Engineer: This site on a bacterial DUF4298 domain-containing protein mixes aromatic and aliphatic side chains with charged ones, so a binder has to cover a greasy surface without stranding its polar neighbours.

The target is: MKDYKHIETMEDILNNHEKSIETLNEILKSTEKELKNYSKLVNYYFSKQWINDYNDDSKGLIPKNINRGVLSEDLIHNLIITYNETALQMIELGTKILKIK

The starting 94-residue minibinder is: MPEIFEYAEEVIEELPPESREAAQRLFDEMIEKAEKVKTEEGVSELAVELEQRMGELAEVLKADPGVSEDQKANMVQILKQIKRYLDITAHLLQ

Structure prediction before any mutation:
Amino acid sequence: MKDYKHIETMEDILNNHEKSIETLNEILKSTEKELKNYSKLVNYYFSKQWINDYNDDSKGLIPKNINRGVLSEDLIHNLIITYNETALQMIELGTKILKIK
Amino acid sequence: MPEIFEYAEEVIEELPPESREAAQRLFDEMIEKAEKVKTEEGVSELAVELEQRMGELAEVLKADPGVSEDQKANMVQILKQIKRYLDITAHLLQ
């Protein structure tokens, strides 16, 4: 009797990777659509307005019911670093995928 | 160039002469050293050196009776943002 378990194993791998790459493509499309908003956030961080808002926050002038993580010195900065690292990782991963052969 | 660079020049021009010269010197140095990092030096060395010089400027501003506490805080935070922008940009170009 021939054993066909390797076919079942390959079918599972195929199905899992089809799902995984579909999910990745959806996230990539969503991220691309939001790049304009990301750009707005980065421009705000390096603007006169951000300095004025930061100073107002330091003086206690901003109502406490307003979430103001964007006025932290580090949150937007760390996001920019993470974004750039993620972009490099995507390039590296893309290269690895294309080298499979 | 981001708006923060134009704003820095505006705030520097409002400072009394001695503080204005010190702030302008640091601003110009930040830009010059960031250009060098693109070609020769590491980003971590730039960050440490500039952090020390920013602390020195903060003391100059504090000692100048013509500089208000708001002007000092404003100038220091502007320069911090400029340094962060330059650090990010220098890293991307390597």
């Amino acid at each position: 009797m021939k054993d066909y378990k390797h076919i079942e194993t390959m079918e599972d791998i195929l199905n899992n990777h089809e799902k995984s790459i579909e999910t990745l493509n959806e996230i990539l499309k969503s991220t691309e659509k939001e790049l304009k908003n990301y750009s707005k956030l980065v421009n705000y961080y390096f603007s006169k307005q951000w300095i004025n808002d930061y100073n107002d926050d330091s003086k206690g002038l901003i109502p406490k019911n307003i979430n103001r993580g964007v006025l932290s010195e580090d949150l937007i900065h760390n996001l920019i670093i993470t974004y750039n690292e993620t972009a490099l990782q995507m390039i590296e991963l893309g290269t690895k995928i294309l080298k499979i052969k | 160039m981001p708006e923060i660079f134009e704003y820095a020049e505006e705030v520097i021009e409002e400072l009394p002469p001695e503080s204005r010269e010190a702030a302008q010197r640091l601003f110009d140095e930040m830009i010059e050293k960031a250009e060098k990092v693109k070609t020769e030096e590491g980003v971590s060395e730039l960050a440490v050196e500039l952090e020390q010089r920013m602390g020195e400027l903060a003391e100059v501003l504090k000692a100048d009776p013509g500089v208000s506490e708001d002007q000092k805080a404003n100038m220091v935070q502007i320069l911090k943002q400029i340094k962060r922008y330059l650090d990010i940009t220098a890293h991307l170009l390597q």

How do they meet?

Analyst: Binder helix 1 lies against target Phe46, Ser47, Lys48 and Ile51, while helix 4 runs from target Lys59 past Trp50 and Tyr45 to Asn84. All structures and effects on binding here are computed estimates, untested by experiment.

Engineer: With that as the baseline, what about Pro2Ser near the binder's N-terminus, with Arg84Glu and Tyr85His in helix 4?

Analyst: Predicted affinity decreases sharply, and no reliable pose emerges. Binder Arg84 normally hydrogen-bonds to target Tyr45 and the Glu73 backbone and pairs with Asp74, while binder Tyr85 rests on target Phe46. Glutamate probably repels those acids, though the three changes cannot be separated.

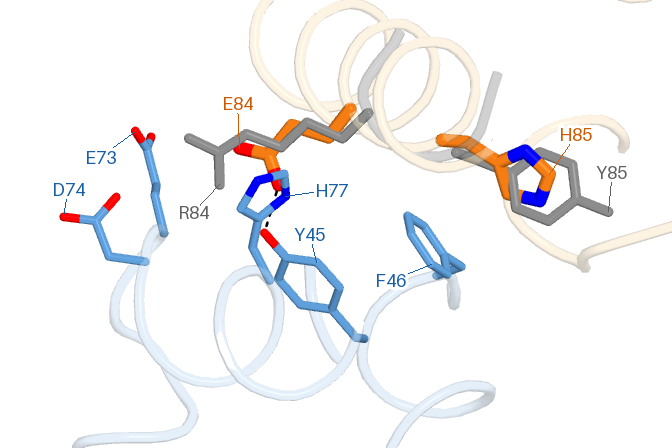
Arg84Glu and Tyr85His near target Tyr45, Phe46, Glu73 and Asp74, with old side chains gray, new ones orange and target residues blue. Here and below, any dashes link polar atoms that lie close in one sampled model; only those that persist from model to model count as bonds in the text.

Engineer: And Gln81Asp with Leu92Phe, both in helix 4?

Analyst: The pair is predicted to be tolerated, without displacing the baseline. Aspartate trades glutamine's contacts with target Tyr45 and Trp50 for Phe46 and Ile51, and binder Arg84 loses its salt bridge. Phenylalanine covers more surface around target Asn84, which may compensate.

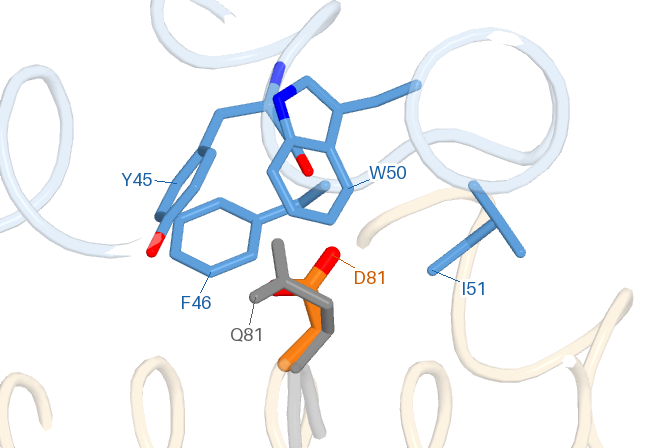
Gln81Asp beside target Tyr45, Phe46, Trp50 and Ile51.

Engineer: How does Ile4Tyr in helix 1 fare with Asn74Ala in helix 4?

Analyst: It is expected to hurt. Tyrosine reaches target Asn43 but gives up isoleucine's backbone hydrogen bond to target Phe46 and its packing against Ile51. Alanine cannot keep asparagine's hydrogen bond to target Asn55.

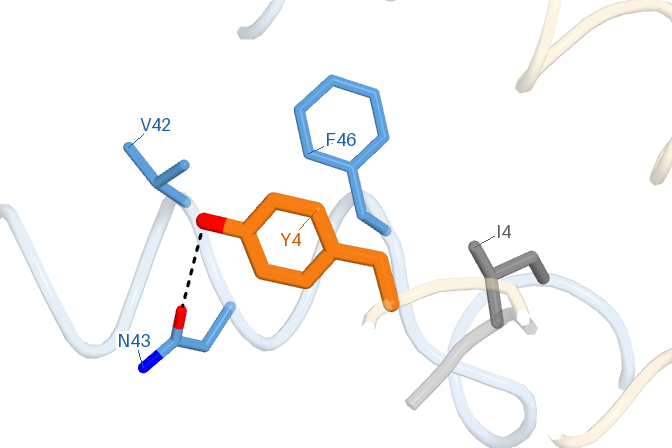
Ile4Tyr near target Val42, Asn43 and Phe46, with the old binder overlaid on the new pose.

Engineer: What about Thr39Ser in a loop and Glu40Leu in helix 3?

Analyst: The modelled interface deteriorates greatly. Neither position touches the target consistently before or after, so the contacts do not explain it.

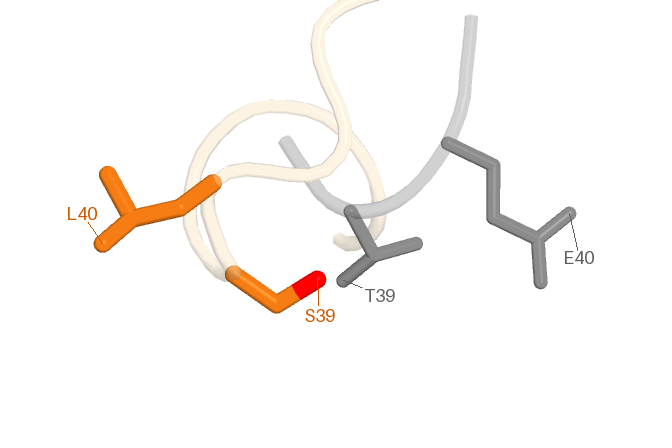
Thr39Ser and Glu40Leu, with the old binder overlaid on the new pose and no target residue close enough to draw.

Engineer: Suppose Tyr7Leu in helix 1 accompanies Gln81Glu and Tyr85Glu.

Analyst: That is predicted to be severely damaging, leaving the binder's placement uncertain. In the baseline, binder Tyr7 covers target Lys48 and Ile51, and binder Gln81 hydrogen-bonds to the target Tyr45 backbone. Removing two rings while adding two acids plausibly suits this hydrophobic patch poorly.

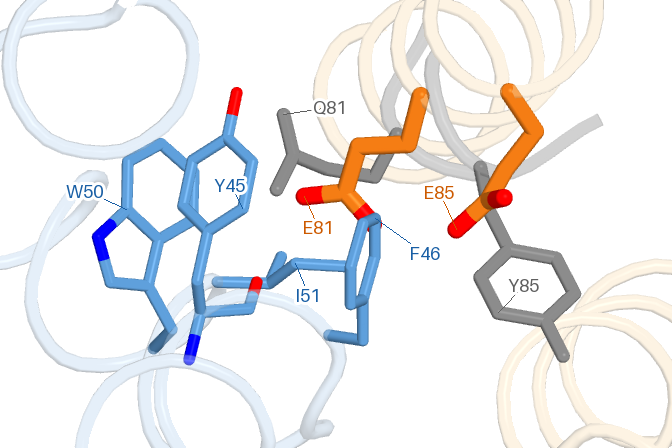
Gln81Glu and Tyr85Glu beside target Tyr45, Phe46, Trp50 and Ile51.

Engineer: And the hydrophobic set Pro2Phe, Gln81Ile and Arg84Leu?

Analyst: It is predicted to impair binding greatly, with no dependable pose. Binder Pro2 only grazes target Phe46, but binder Gln81 and Arg84 supply hydrogen bonds that aliphatic side chains cannot, which may be the larger cost.

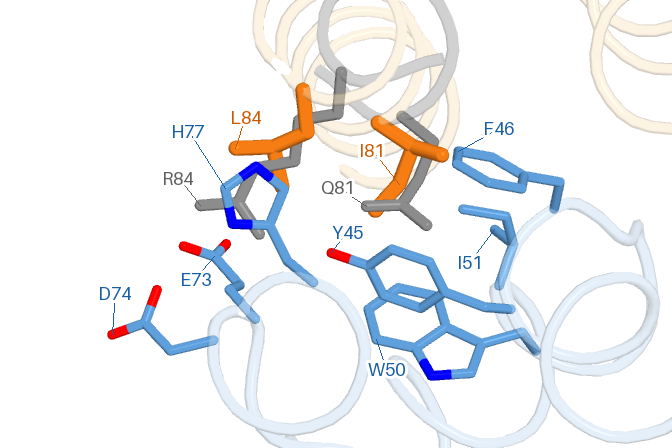
Arg84Leu and Gln81Ile near target Tyr45, Trp50, Glu73 and Asp74.

Engineer: What do Gln77Ala and Leu92Ala do in helix 4?

Analyst: Predicted affinity increases, and this mutant becomes the baseline. Binder Ala77 keeps contact with target Ile51 and Tyr54 but leaves Trp50, while binder Ala92 lets go of target Asn84. Binder Arg84 gains a salt bridge to target Glu73, so smaller side chains may let the helix settle more favorably.

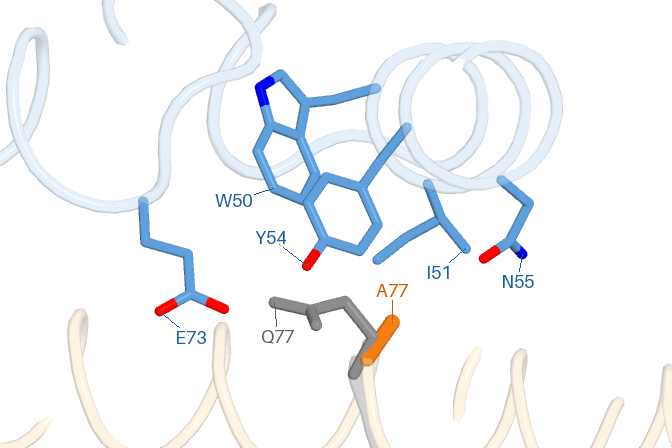
Gln77Ala beside target Trp50, Ile51 and Tyr54.

Engineer: What if Ala77Gln restores the glutamine, alongside Leu50Phe in helix 3 and Leu79Phe in helix 4?

Analyst: Predicted affinity is essentially unchanged, so the baseline stays. Glutamine regains target Trp50, and neither phenylalanine makes lasting target contact. Alanine at binder position 77 therefore seems dispensable, at least in this combination.

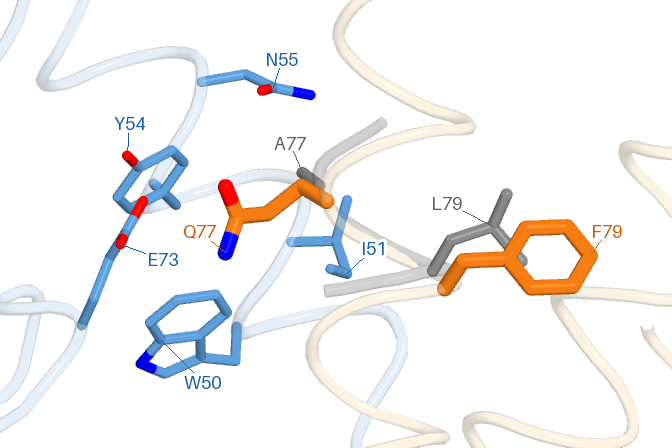
Ala77Gln and Leu79Phe with target Trp50, Ile51 and Tyr54.

Engineer: How about Pro2Leu, Glu3Tyr and Asn74Asp?

Analyst: They are expected to hurt badly. Binder Glu3 lies against target Ser47 and hydrogen-bonds to the Lys48 backbone, whereas tyrosine merely brushes target Phe46 and leucine loses touch. Aspartate keeps the bond to target Asn55, which suggests the trouble is N-terminal, although the added charge could contribute.

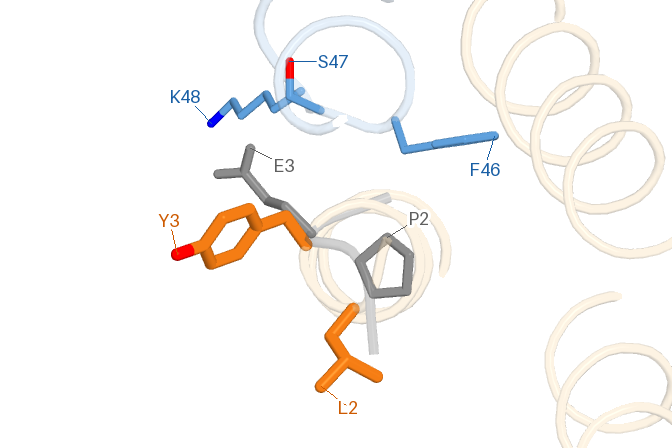
Glu3Tyr and Pro2Leu near target Phe46, Ser47 and Lys48.

Engineer: And Gln81Arg with Tyr85Met?

Analyst: Predicted affinity decreases steeply. Arginine pairs with target Glu73 but loses the bond to the target Tyr45 backbone, and methionine still meets target Phe46. Binder Arg84 loses its own bridge to target Glu73, so the two arginines may compete for one partner.

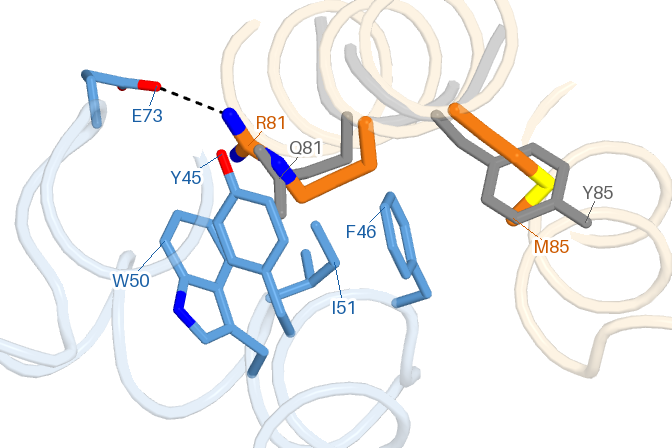
Gln81Arg and Tyr85Met beside target Tyr45, Phe46, Trp50 and Glu73.

Engineer: What follows from Asn74Ile, Asp87Ile and His91Ser, all in helix 4?

Analyst: The modelled interface improves, and all three enter the baseline. Isoleucine gives up the hydrogen bond to target Asn55 and sits lightly against it, Ile51 and Asn52. Binder Asp70 now bonds to target Asn55 instead, and binder Arg84 to target Tyr45. The other two positions have no persistent target contact before or after, but no single change can take the credit.

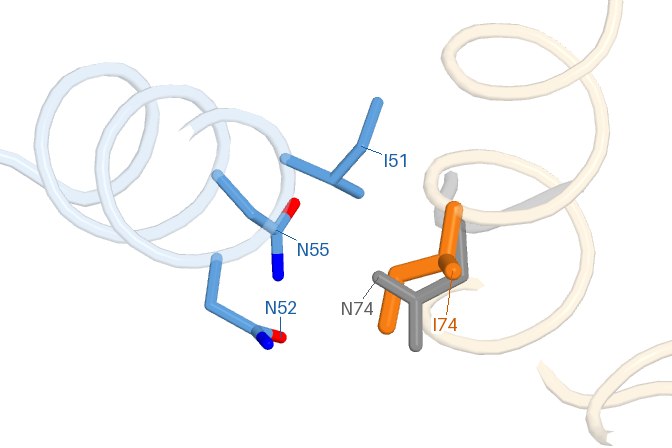
Asn74Ile beside target Ile51, Asn52 and Asn55.

Engineer: Then Glu10Gln in helix 1, with Ile74Val and Ile78Pro in helix 4?

Analyst: This mutant is predicted to be highly damaging. Salt bridges from binder Glu10 to target Lys48 and binder Asp70 to target Lys59 disappear, and valine only skims target Asn55. Proline still meets target Ile51, but lacking a backbone amide hydrogen, it probably distorts the helix.

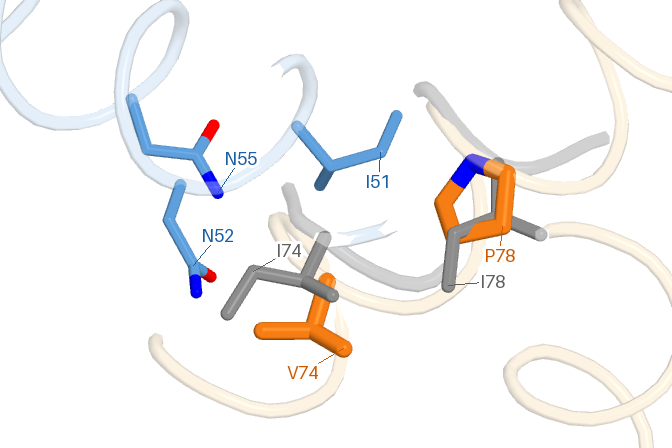
Ile74Val and Ile78Pro near target Ile51, Asn52 and Asn55.

Engineer: What about Glu29Asp in helix 2 and Ala73Asp in helix 4?

Analyst: They are predicted to be neutral and are not kept. Binder position 29 stays off the interface, and position 73 only grazes target Asn55 with either side chain.

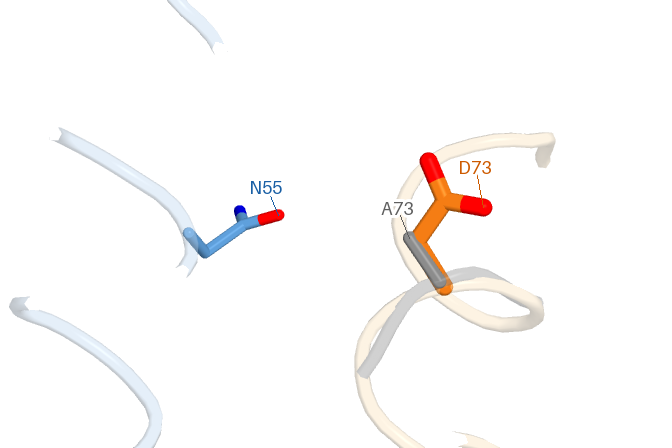
Ala73Asp beside target Asn55.

Engineer: And Asp70Phe with Arg84Met?

Analyst: These are predicted to impair binding severely, and the complex has no trustworthy arrangement. Neither new side chain can form the old salt bridges, to target Lys59 and Asp74 respectively, so helix 4 plausibly loses two anchors together.

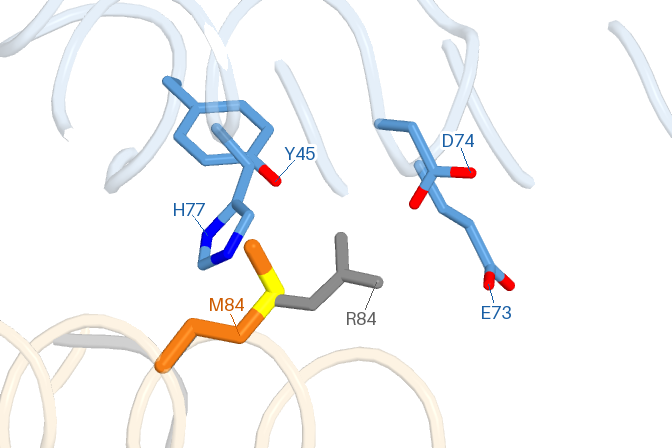
Arg84Met near target Tyr45, Glu73, Asp74 and His77, with the mutant overlaid on the earlier pose.

Engineer: How do Tyr7Ser, Ala77Val and Arg84Ser fare?

Analyst: The modelled interface deteriorates markedly. Binder Ser7 hardly reaches target Lys48 and Ile51, and binder Ser84 exchanges arginine's polar network for contact with target Ile80. Valine fits against target Trp50, Tyr54 and Glu73, but the binder shifts and its Ile4 loses the backbone bond to target Phe46.

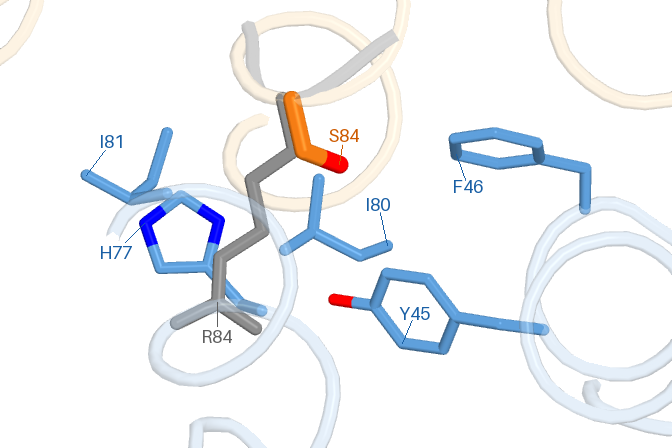
Arg84Ser near target Tyr45, His77 and Ile80, with the old binder overlaid on the new pose.

Engineer: What of Glu10Arg, Arg84Lys and Ile88Leu?

Analyst: They are predicted to be tolerated, and the baseline stands. Lysine retains the hydrogen bonds to target Tyr45 and Glu73, though not the Asp74 bridge, and leucine preserves packing against target His77 and Ile80. Binder Arg10 now faces the like charge of target Lys48, perhaps offset by a new bridge from binder Lys80 to target Glu73.

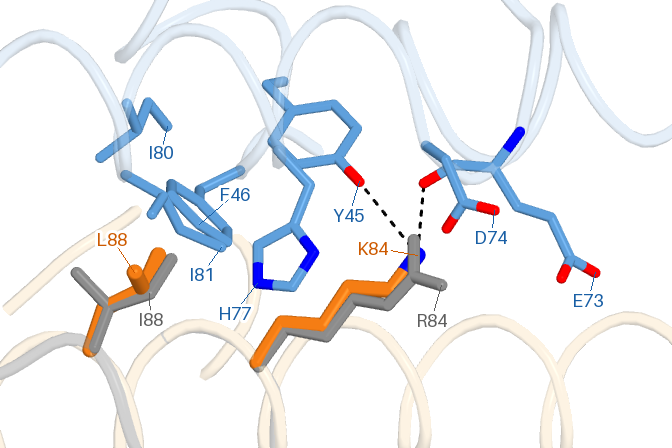
Arg84Lys and Ile88Leu beside target Tyr45, Glu73, His77 and Ile80.

Engineer: And Ile88Tyr with Ala92Asn?

Analyst: Predicted affinity decreases. Tyrosine keeps target Ile80 but leaves His77 for Asn84, to which the new asparagine also hydrogen-bonds. The ring may fit less well than a branched aliphatic side chain.

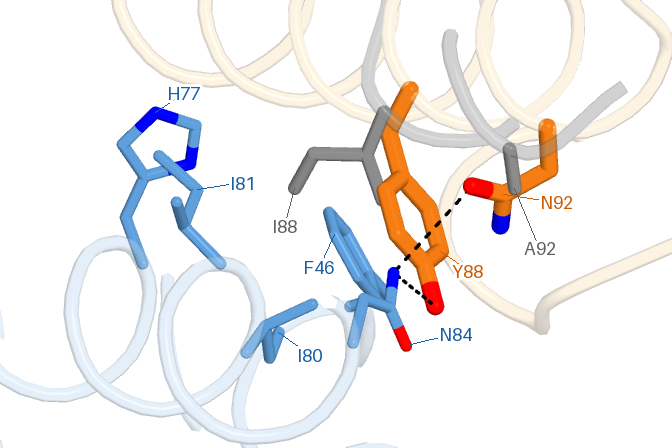
Ile88Tyr and Ala92Asn near target His77, Ile80 and Asn84.

Engineer: Which design comes out best overall?

Analyst: The one carrying Asn74Ile, Gln77Ala, Asp87Ile, His91Ser and Leu92Ala. Its predicted affinity is far above the start's, and its interface is modelled with confidence.

Its sequence is: MPEIFEYAEEVIEELPPESREAAQRLFDEMIEKAEKVKTEEGVSELAVELEQRMGELAEVLKADPGVSEDQKAIMVAILKQIKRYLIITASALQ

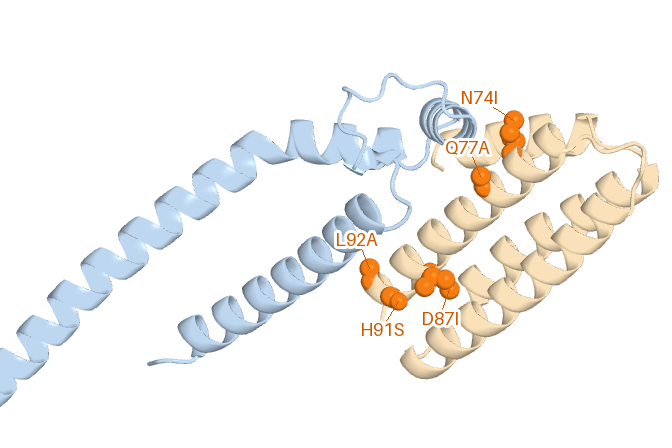
The final complex, with the target pale blue, the binder pale orange and side chains that differ from the start as orange spheres.

Engineer: So what does this target want from a binder?

Analyst: The predictions favor a long, positive hydrogen-bond donor at binder position 84, facing target Tyr45 and Glu73. Arginine or lysine serves, while every mutant with something else there fares far worse, though always with other changes. They also favor binder Ile4, Tyr7, Ile78 and Tyr85 as hydrophobic cover for target Phe46 and Ile51, and isoleucine or leucine at binder position 88 against target His77 and Ile80.

Binder Glu3, Ile4 and Gln81 hydrogen-bond to the target backbone, and binder Asp70 pairs with target Lys59, whereas binder Glu10's salt bridge appears negotiable. Isoleucine at binder position 74 and alanines at 77 and 92 are favored within their combinations. With the same caution about grouped changes, the predictions argue against proline within helix 4, a second arginine at binder position 81, tyrosine at 3, 4 or 88, and removing the rings at 7 and 85.